Engineer: The target is mersacidin decarboxylase from Chlamydiota, possibly just one domain of it: MHETHLLVGISGSLAVLSMPDHLTALKAEFPNLKIIMTHSATQFIPLSTLSMFSESIYASEFPISKDNMSHVELARWADLFIVMPATANVIGEVAGGLAGSLLTATVLTFEKNVIFFPNMNLSMWKKQSVQRNLSVLENDGHRVVPPIEKMGFEYASKEIRPNLMMPSTESVLSILKLELEVGV

The starting design is a 69-residue minibinder: MRRRRRRILTIQAYPAVDPDGRPFLLVILRVEINDGERTEWLGFEVDLEDPDYIEIIARRAREFIEEVR

Predicted starting complex, target first:
Amino acid sequence: MHETHLLVGISGSLAVLSMPDHLTALKAEFPNLKIIMTHSATQFIPLSTLSMFSESIYASEFPISKDNMSHVELARWADLFIVMPATANVIGEVAGGLAGSLLTATVLTFEKNVIFFPNMNLSMWKKQSVQRNLSVLENDGHRVVPPIEKMGFEYASKEIRPNLMMPSTESVLSILKLELEVGV
Amino acid sequence: MRRRRRRILTIQAYPAVDPDGRPFLLVILRVEINDGERTEWLGFEVDLEDPDYIEIIARRAREFIEEVR
């Protein structure tokens, strides 16, 4: 794990607010870590906050790092590539072969499988179109790690309802460790 | 002859240890319907020190299969 180049794509959902904890754990196990943020992700958390976890943050509109890397260069750099959280939009773009952002262009260029951690509200998760797009990702050789249902307060409805949480940091690390072992 | 919905369940489990040193599993349930026409996923975490953890997984799997009919 110390020598593995980990590429983390972050797309914009409320789950982005838990990413500092995940990035802390990932950085400890993967010192060679680069981040791609979608524009929507920057609406949930400042780039400066995430720069505390990596010197190398890439966004299509804002060169944050000292080096400026294209989607081809990022895809060649990465040994392991995860998208966490993966929004319904990012999932749909990849399923359709769309490369409209640095993140999706990098996913489409990467020659190994990508591990997607979907996160979205429950209504979106249950839509047949979203589930169909996730099936396309699997058929294309990517991996889908589903979110965990937990009861939580839903601000929009002012009610306690099932909510979708990212897996714990320990669960994410367990998955990545196995992926490296099977991939060899 | 009646048409039957074929459902195939896959269960994957990934061991981990929480910050308090307690072991748990991340369990991923995956249901394929009609040879992959539709696929659905459910993830949950279960405490390995719970003496009923096998029954918990079995119950969640049964409920999930019924839900995705």
């Amino acid at each position: 794990m110390h020598e593995t180049h980990l590429l983390v794509g972050i797309s914009g959902s409320l789950a982005v607010l838990s990413m500092p904890d995940h990035l802390t754990a990932l950085k400890a196990e993967f010192p060679n870590l680069k981040i791609i943020m979608t524009h929507s992700a920057t609406q949930f958390i400042p780039l400066s906050t995430l720069s505390m976890f990596s010197e190398s943050i890439y966004a299509s509109e804002f060169p944050i790092s000292k080096d400026n890397m294209s989607h081809v260069e990022l895809a060649r750099w990465a040994d392991l590539f995860i998208v966490m959280p993966a929004t319904a939009n990012v999932i749909g773009e990849v399923a359709g072969g769309l490369a409209g952002s640095l993140l999706t262009a990098t996913v489409l260029t990467f020659e190994k499988n990508v591990i997607f951690f979907p996160n979205m509200n429950l209504s979106m998760w249950k839509k047949q179109s979203v589930q169909r797009n996730l099936s396309v990702l699997e058929n294309d050789g990517h991996r889908v790690v589903p979110p965990i249902e937990k009861m939580g307060f839903e601000y929009a409805s002012k009610e306690i309802r099932p909510n979708l949480m990212m897996p714990s940091t320990e669960s994410v690390l367990s998955i990545l460790k196995l992926e490296l072992e099977v991939g060899v | 002859m009646r048409r039957r919905r074929r459902r195939i369940l896959t269960i994957q489990a990934y061991p981990a240890v929480d910050p308090d040193g307690r072991p748990f599993l991340l369990v991923i349930l995956r249901v394929e319907i009609n040879d992959g026409e539709r696929t659905e996923w459910l993830g949950f975490e279960v405490d390995l020190e719970d003496p009923d953890y096998i029954e918990i997984i079995a119950r969640r799997a049964r409920e999930f299969i019924e839900e995705v009919r």

How does it sit?

Analyst: All structures and binding effects here are computed predictions, not experimental findings. The binder lays three strands against the target. On the first, Y14 hydrogen-bonds to target R143 and rests against I175 and L178. On the second, F24, L26 and I28 meet target E170, I175 and P146 respectively, while R30 forms a salt bridge with target E138. On the third, W41 covers target L134, V144 and P146, and E45 hydrogen-bonds to target S168 and S171. Each mutant is built on the best design so far, and its edits are kept only if predicted binding improves.

Engineer: If the R30->H mutant were made, would it lose grip on the target?

Analyst: Yes, its grip is predicted to loosen. Histidine replaces the salt bridge to target E138 with a hydrogen bond, and binder T39 gains one to target S135. The shorter, mostly neutral side chain may suit this spot less well.

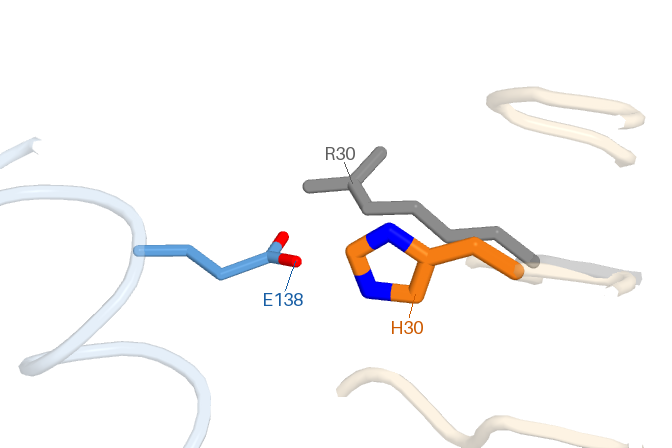
R30->H beside target E138, with the old side chain gray, the new one orange and target residues blue. These views use one predicted model apiece and draw its polar contacts as dashes; the discussion ignores those that don't recur across predictions.

Engineer: Is the binder improved by L42->F?

Analyst: It appears not; predicted binding worsens. This third-strand leucine only grazes target P146, whereas phenylalanine lies against target E149. Neighboring binder W41 trades target Q131 for S135, so the bulkier ring may disturb how the strand sits.

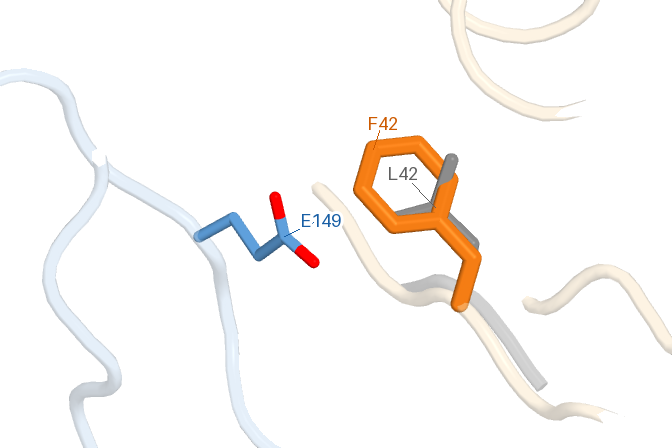
L42->F beside target E149.

Engineer: Is F24->L a stronger binder than the best design so far, or a weaker one?

Analyst: A weaker one, by prediction. Phenylalanine rests on target E170, while leucine merely brushes S171. The broad ring probably covers helix surface that leucine cannot reach.

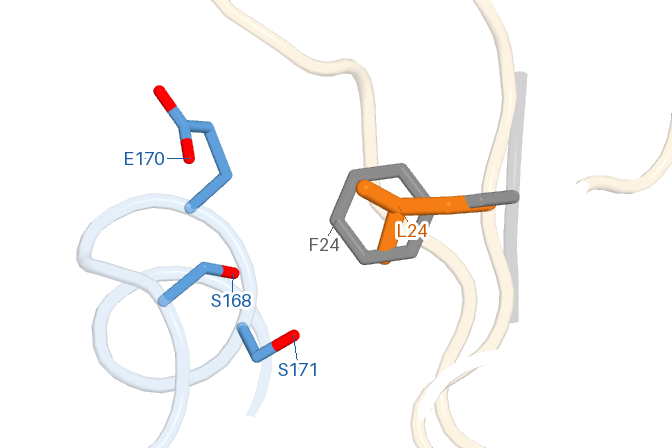
F24->L with target S168, E170 and S171.

Engineer: Would Y14->K lose grip?

Analyst: Yes, its modelled grip loosens sharply. Tyrosine's hydrogen bond to target R143 and its packing against R143, I175 and L178 disappear, and binder W41 loses its hydrogen bond to target E138. Lysine also puts a positive charge near R143, so repulsion plausibly compounds the lost packing.

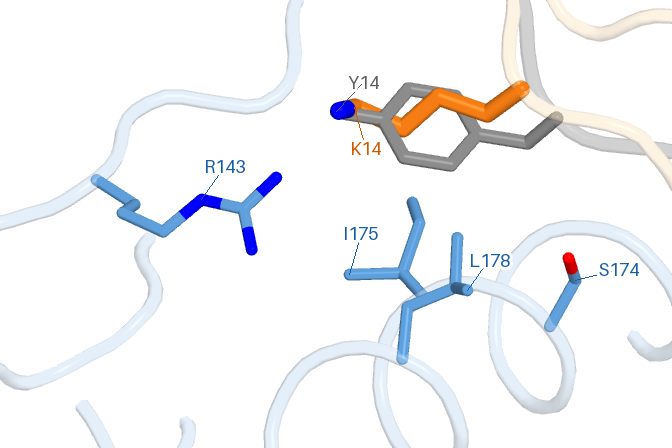
Y14->K with target R143, S174, I175 and L178.

Engineer: Does Q12->T/W41->Y improve the binder?

Analyst: It appears not; predicted binding hardly changes. On the first strand, threonine gives up glutamine's faint contact with target R143. Tyrosine keeps most of tryptophan's packing and the hydrogen bond to target E138, exchanging Q131 for W125. Either aromatic seems to fit, though the paired edits could mask each other.

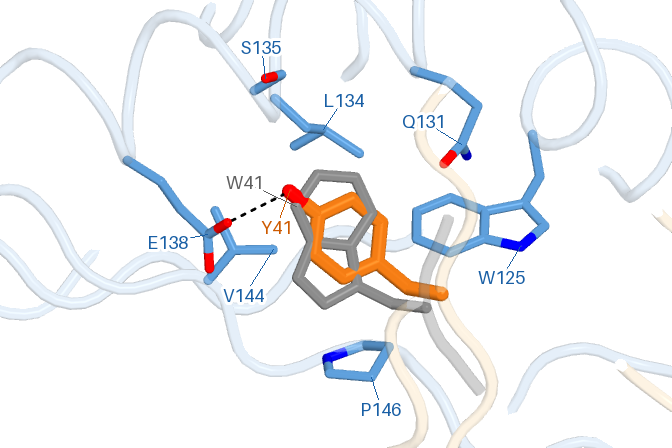
W41->Y with target W125, L134, E138, V144 and P146.

Engineer: Which better describes R30->Y/E40->S, stronger or weaker?

Analyst: Neither; it is predicted to bind equivalently. Binder position 40 skims target Q131 either way. Y30 has no lasting target contact, and both the salt bridge and binder W41's hydrogen bond to target E138 vanish. The bridge therefore seems dispensable here, and the contacts do not explain why histidine fares worse.

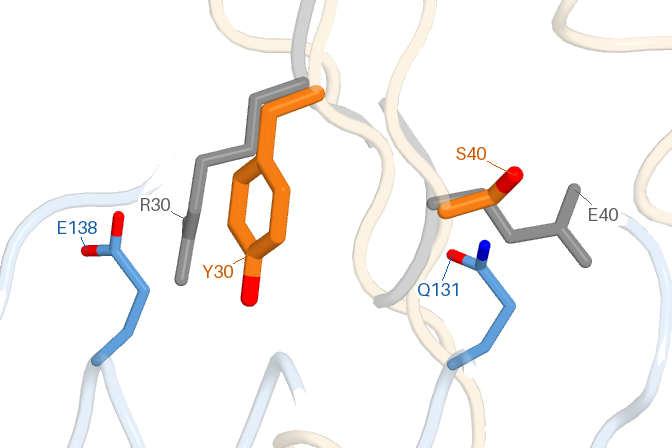
R30->Y/E40->S with target Q131 and E138.

Engineer: Would Y14->F loosen the binder's hold?

Analyst: No, its predicted hold stays about the same. Phenylalanine lacks the hydroxyl and loses contact with target R143, but still covers I175 and L178. That suggests the nonpolar packing matters more than the hydrogen bond.

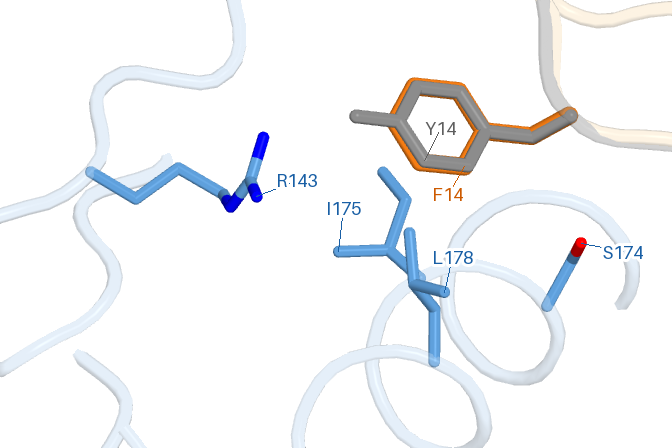
Y14->F with target R143, S174, I175 and L178.

Engineer: Is D18->N an improvement?

Analyst: Apparently not; computed binding is essentially unchanged. Both side chains sit on the first strand at the fringe of target E170, probably too loosely engaged for removing the negative charge to matter.

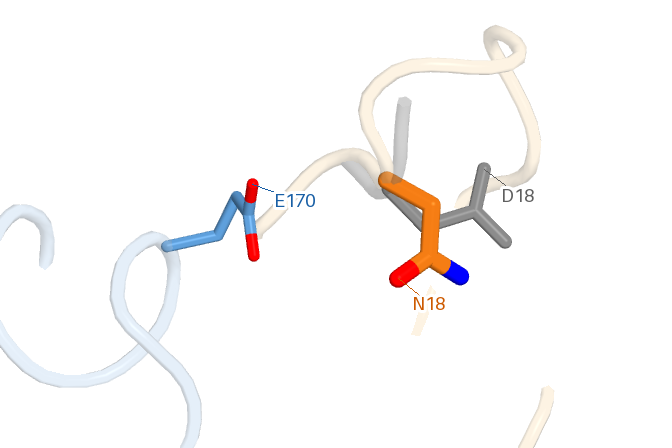
D18->N beside target E170.

Engineer: Does I28->M make a stronger binder or a weaker one?

Analyst: A weaker one is predicted. Methionine retains isoleucine's contact with target P146 and adds V145, so the contacts do not account for the decline. Perhaps the stiffer, beta-branched isoleucine supports the strand better.

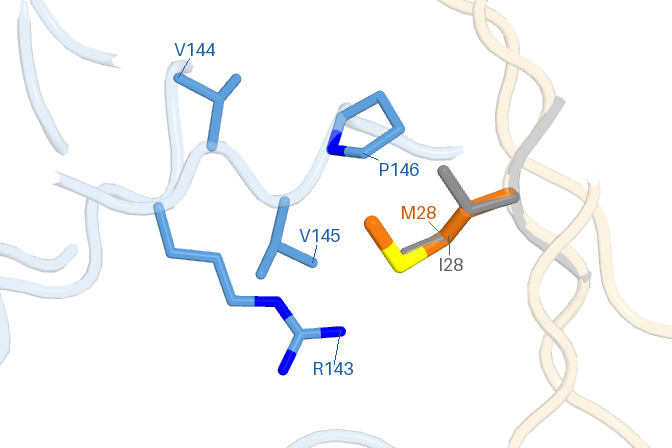
I28->M with target R143, V144, V145 and P146.

Engineer: If Y14->Q/W41->Y were made, would it lose grip?

Analyst: No, its grip is expected to stay level. Glutamine leaves target R143 but keeps I175 and L178, and hydrogen-bonds to the side chain and backbone of S174. Binder Y41 again reaches target W125, and its backbone bonds to target Q131, which binder E40 now touches too. Position 14 seems able to manage without a ring, at least alongside Y41.

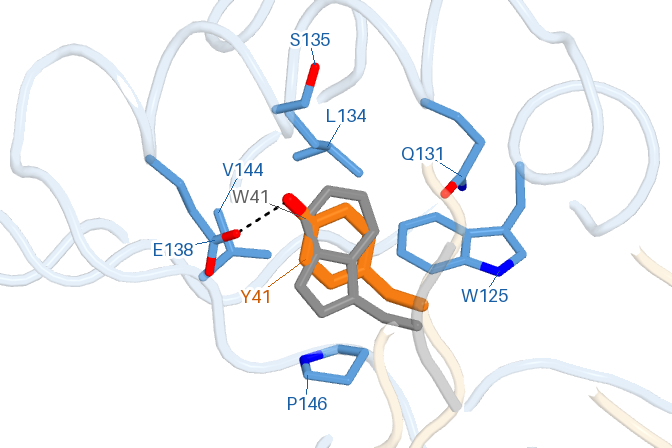
W41->Y with target W125, Q131, L134, E138 and P146.

Engineer: Is the binder improved by L26->F/E45->A?

Analyst: It appears not; modelled binding worsens. Phenylalanine keeps leucine's contacts with target S171 and I175 and adds V145, I148 and P167. Alanine, however, gives up glutamate's packing on target I148 and its hydrogen bonds to S168 and S171. That loss may outweigh the added packing, but this mutant cannot separate the edits.

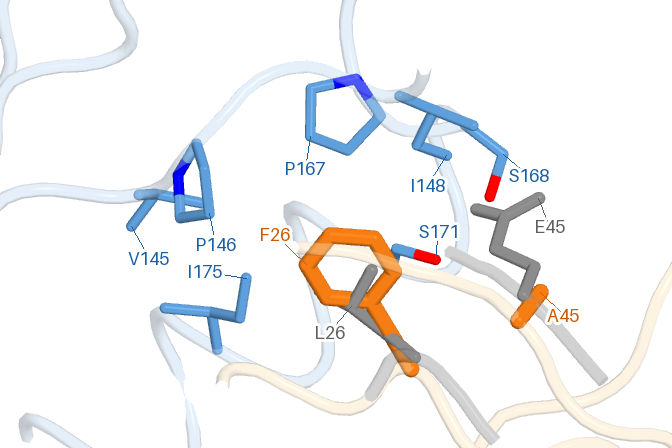
L26->F/E45->A with target V145, I148, P167, S168, S171 and I175.

Engineer: Is L26->F/T39->V stronger or weaker than the best design so far?

Analyst: Stronger, by prediction, so both edits carry forward. Binder F26 again spreads over target V145, I148, P167, S171 and I175, this time with binder E45 intact. On the third strand, position 39 touches target Q131 and S135 only lightly before and after, and E40 gains contact with Q131. Fuller coverage of a mostly nonpolar patch is a plausible cause, though valine's preference for strands may contribute.

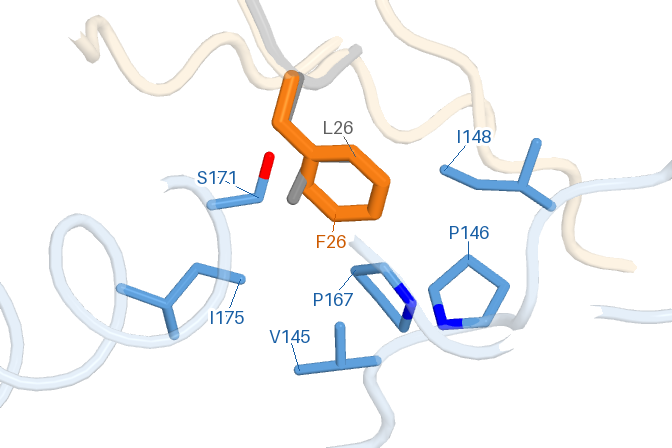
L26->F with target V145, I148, P167, S171 and I175.

Engineer: Would adding P19->K/G43->M to that design cost it grip?

Analyst: Yes, its predicted grip loosens greatly. Beforehand, binder P19 rests on target E170 from a loop, and G43 lies just beside target residues P146 to E149. The mutant cannot be placed reliably, so its contacts are unknown. Methionine may crowd a space that suits glycine, or losing proline may slacken the loop.

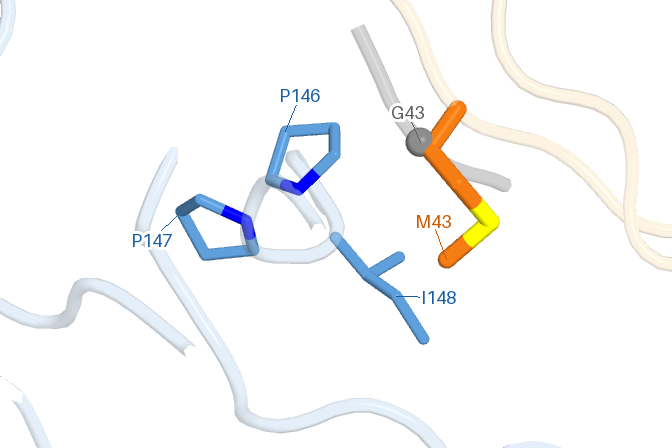
G43->M with target P146, P147 and I148.

Engineer: Does D18->E/E45->T improve things?

Analyst: It appears not; computed binding weakens. The longer E18 brings its negative charge close to target E170. Threonine only grazes target I148 and loses glutamate's hydrogen bonds to S168 and S171. Either edit could hurt, although both mutants that replace E45 fare worse, which suggests its reach matters.

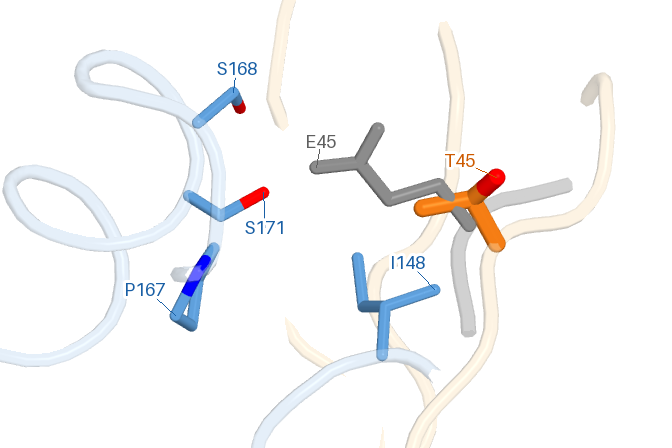
E45->T with target I148, P167, S168 and S171.

Engineer: Which describes F24->L/F26->Y, a stronger binder or a weaker one?

Analyst: A much weaker one in the predictions. Leucine again loses target E170, an edit already unfavorable alone. Tyrosine hydrogen-bonds to the backbone of target P146 but loses V145, and binder E40 comes away from target Q131. Burying a hydroxyl in this nonpolar patch may cost more than the bond repays.

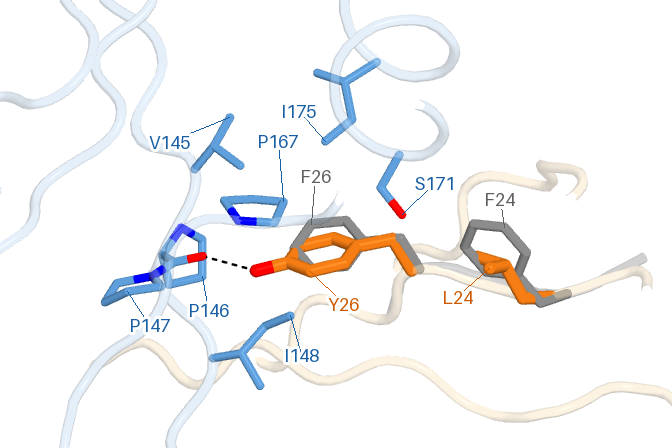
F24->L/F26->Y with target V145, P146, I148, P167, S171 and I175.

Engineer: Would W41->Y on its own make the best design so far lose grip?

Analyst: No, its grip is predicted to tighten, and the edit is kept. Tyrosine retains target L134, V144 and P146 and the hydrogen bond to E138, while trading packing on E138 for W125. Nearby, binder G36 gains a backbone hydrogen bond to target S135, and binder E37 and R38 meet target R132 and Q128, although binder I28 loses a contact with target V145. The smaller ring may let this stretch settle against the helix. Its earlier neutral showings could reflect the accompanying edits or the absence of F26 and V39.

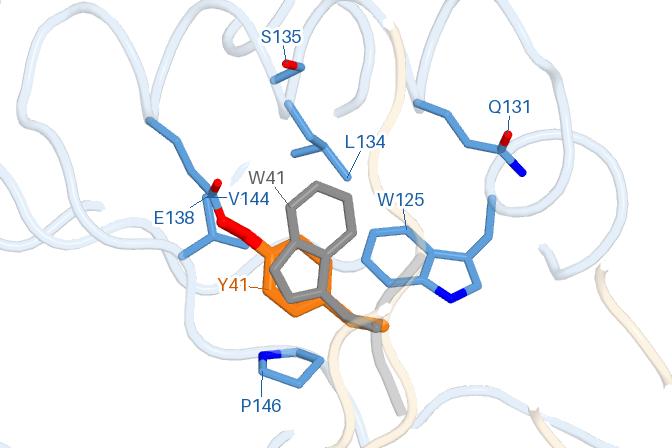
W41->Y with target W125, L134, S135, E138, V144 and P146.

Engineer: Is that binder improved by P15->R/R30->K?

Analyst: It appears not; predicted binding worsens greatly. Position 15 keeps its backbone hydrogen bond to target S174. Lysine keeps the salt bridge to target E138 but loses arginine's packing there, while binder Y41 gains some. Binder E37 and R38 lose packing on target R132 and Q128, and R38 loses a hydrogen bond to Q131. Those losses or the removal of a rigid proline could be responsible, and neither edit can be singled out.

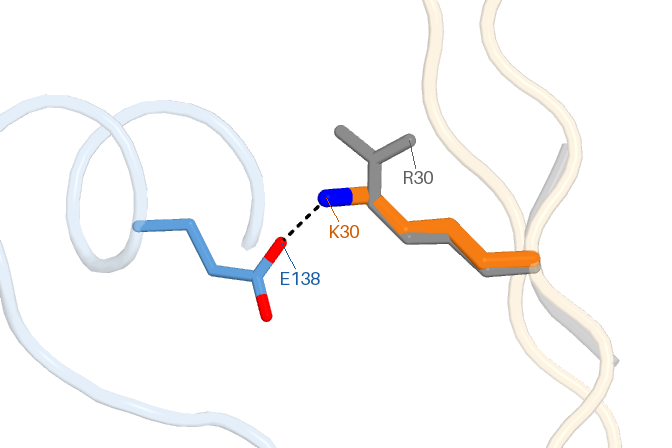
R30->K beside target E138.

Engineer: Which design is best overall?

Analyst: The one carrying L26->F/T39->V/W41->Y, which is predicted to bind far better than the start: MRRRRRRILTIQAYPAVDPDGRPFLFVILRVEINDGERVEYLGFEVDLEDPDYIEIIARRAREFIEEVR

Its interface is modelled with confidence. In this complex, binder V39 makes a backbone-to-backbone hydrogen bond with target Q131 and lies against L134, S135 and E138, while binder E40 forms a salt bridge with target K126.

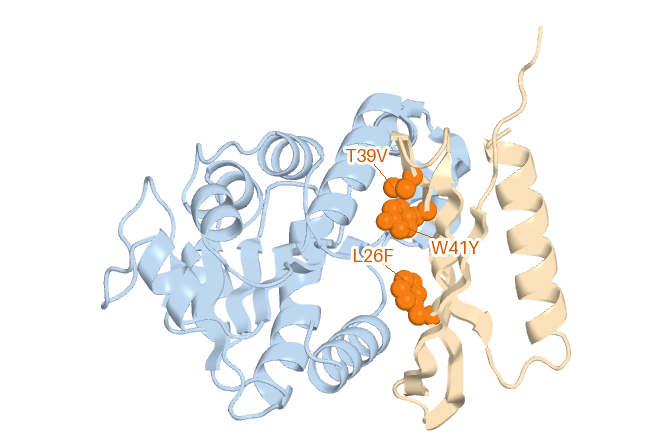
The whole final complex, with the target pale blue, the binder pale orange and the L26->F/T39->V/W41->Y side chains as orange spheres.

Engineer: What does this target want from a binder?

Analyst: The predictions favor aromatic rings on two largely nonpolar patches. One is tyrosine at binder position 41, against target W125, L134, V144 and P146, with a hydrogen bond to E138. The other is phenylalanine at 26, against target V145, I148, P167 and I175, though its gain appears only together with valine at 39.

Around these, they favor phenylalanine at 24 over target E170, isoleucine at 28 on target P146, and an uncharged side chain at 14 that covers target I175 and L178. Glutamate at 45, bonding to target S168 and S171, looks worth keeping, on the evidence of paired edits. Arginine suits position 30, although its salt bridge does not seem essential.

They disfavor lysine at 14 near target R143, leucine at 24, methionine at 28, histidine at 30 and phenylalanine at 42. Less certainly, since these edits come in pairs, they argue against tyrosine at 26, glutamate at 18, lysine at 30, bulk at 43, and replacing the binder's prolines at 15 and 19.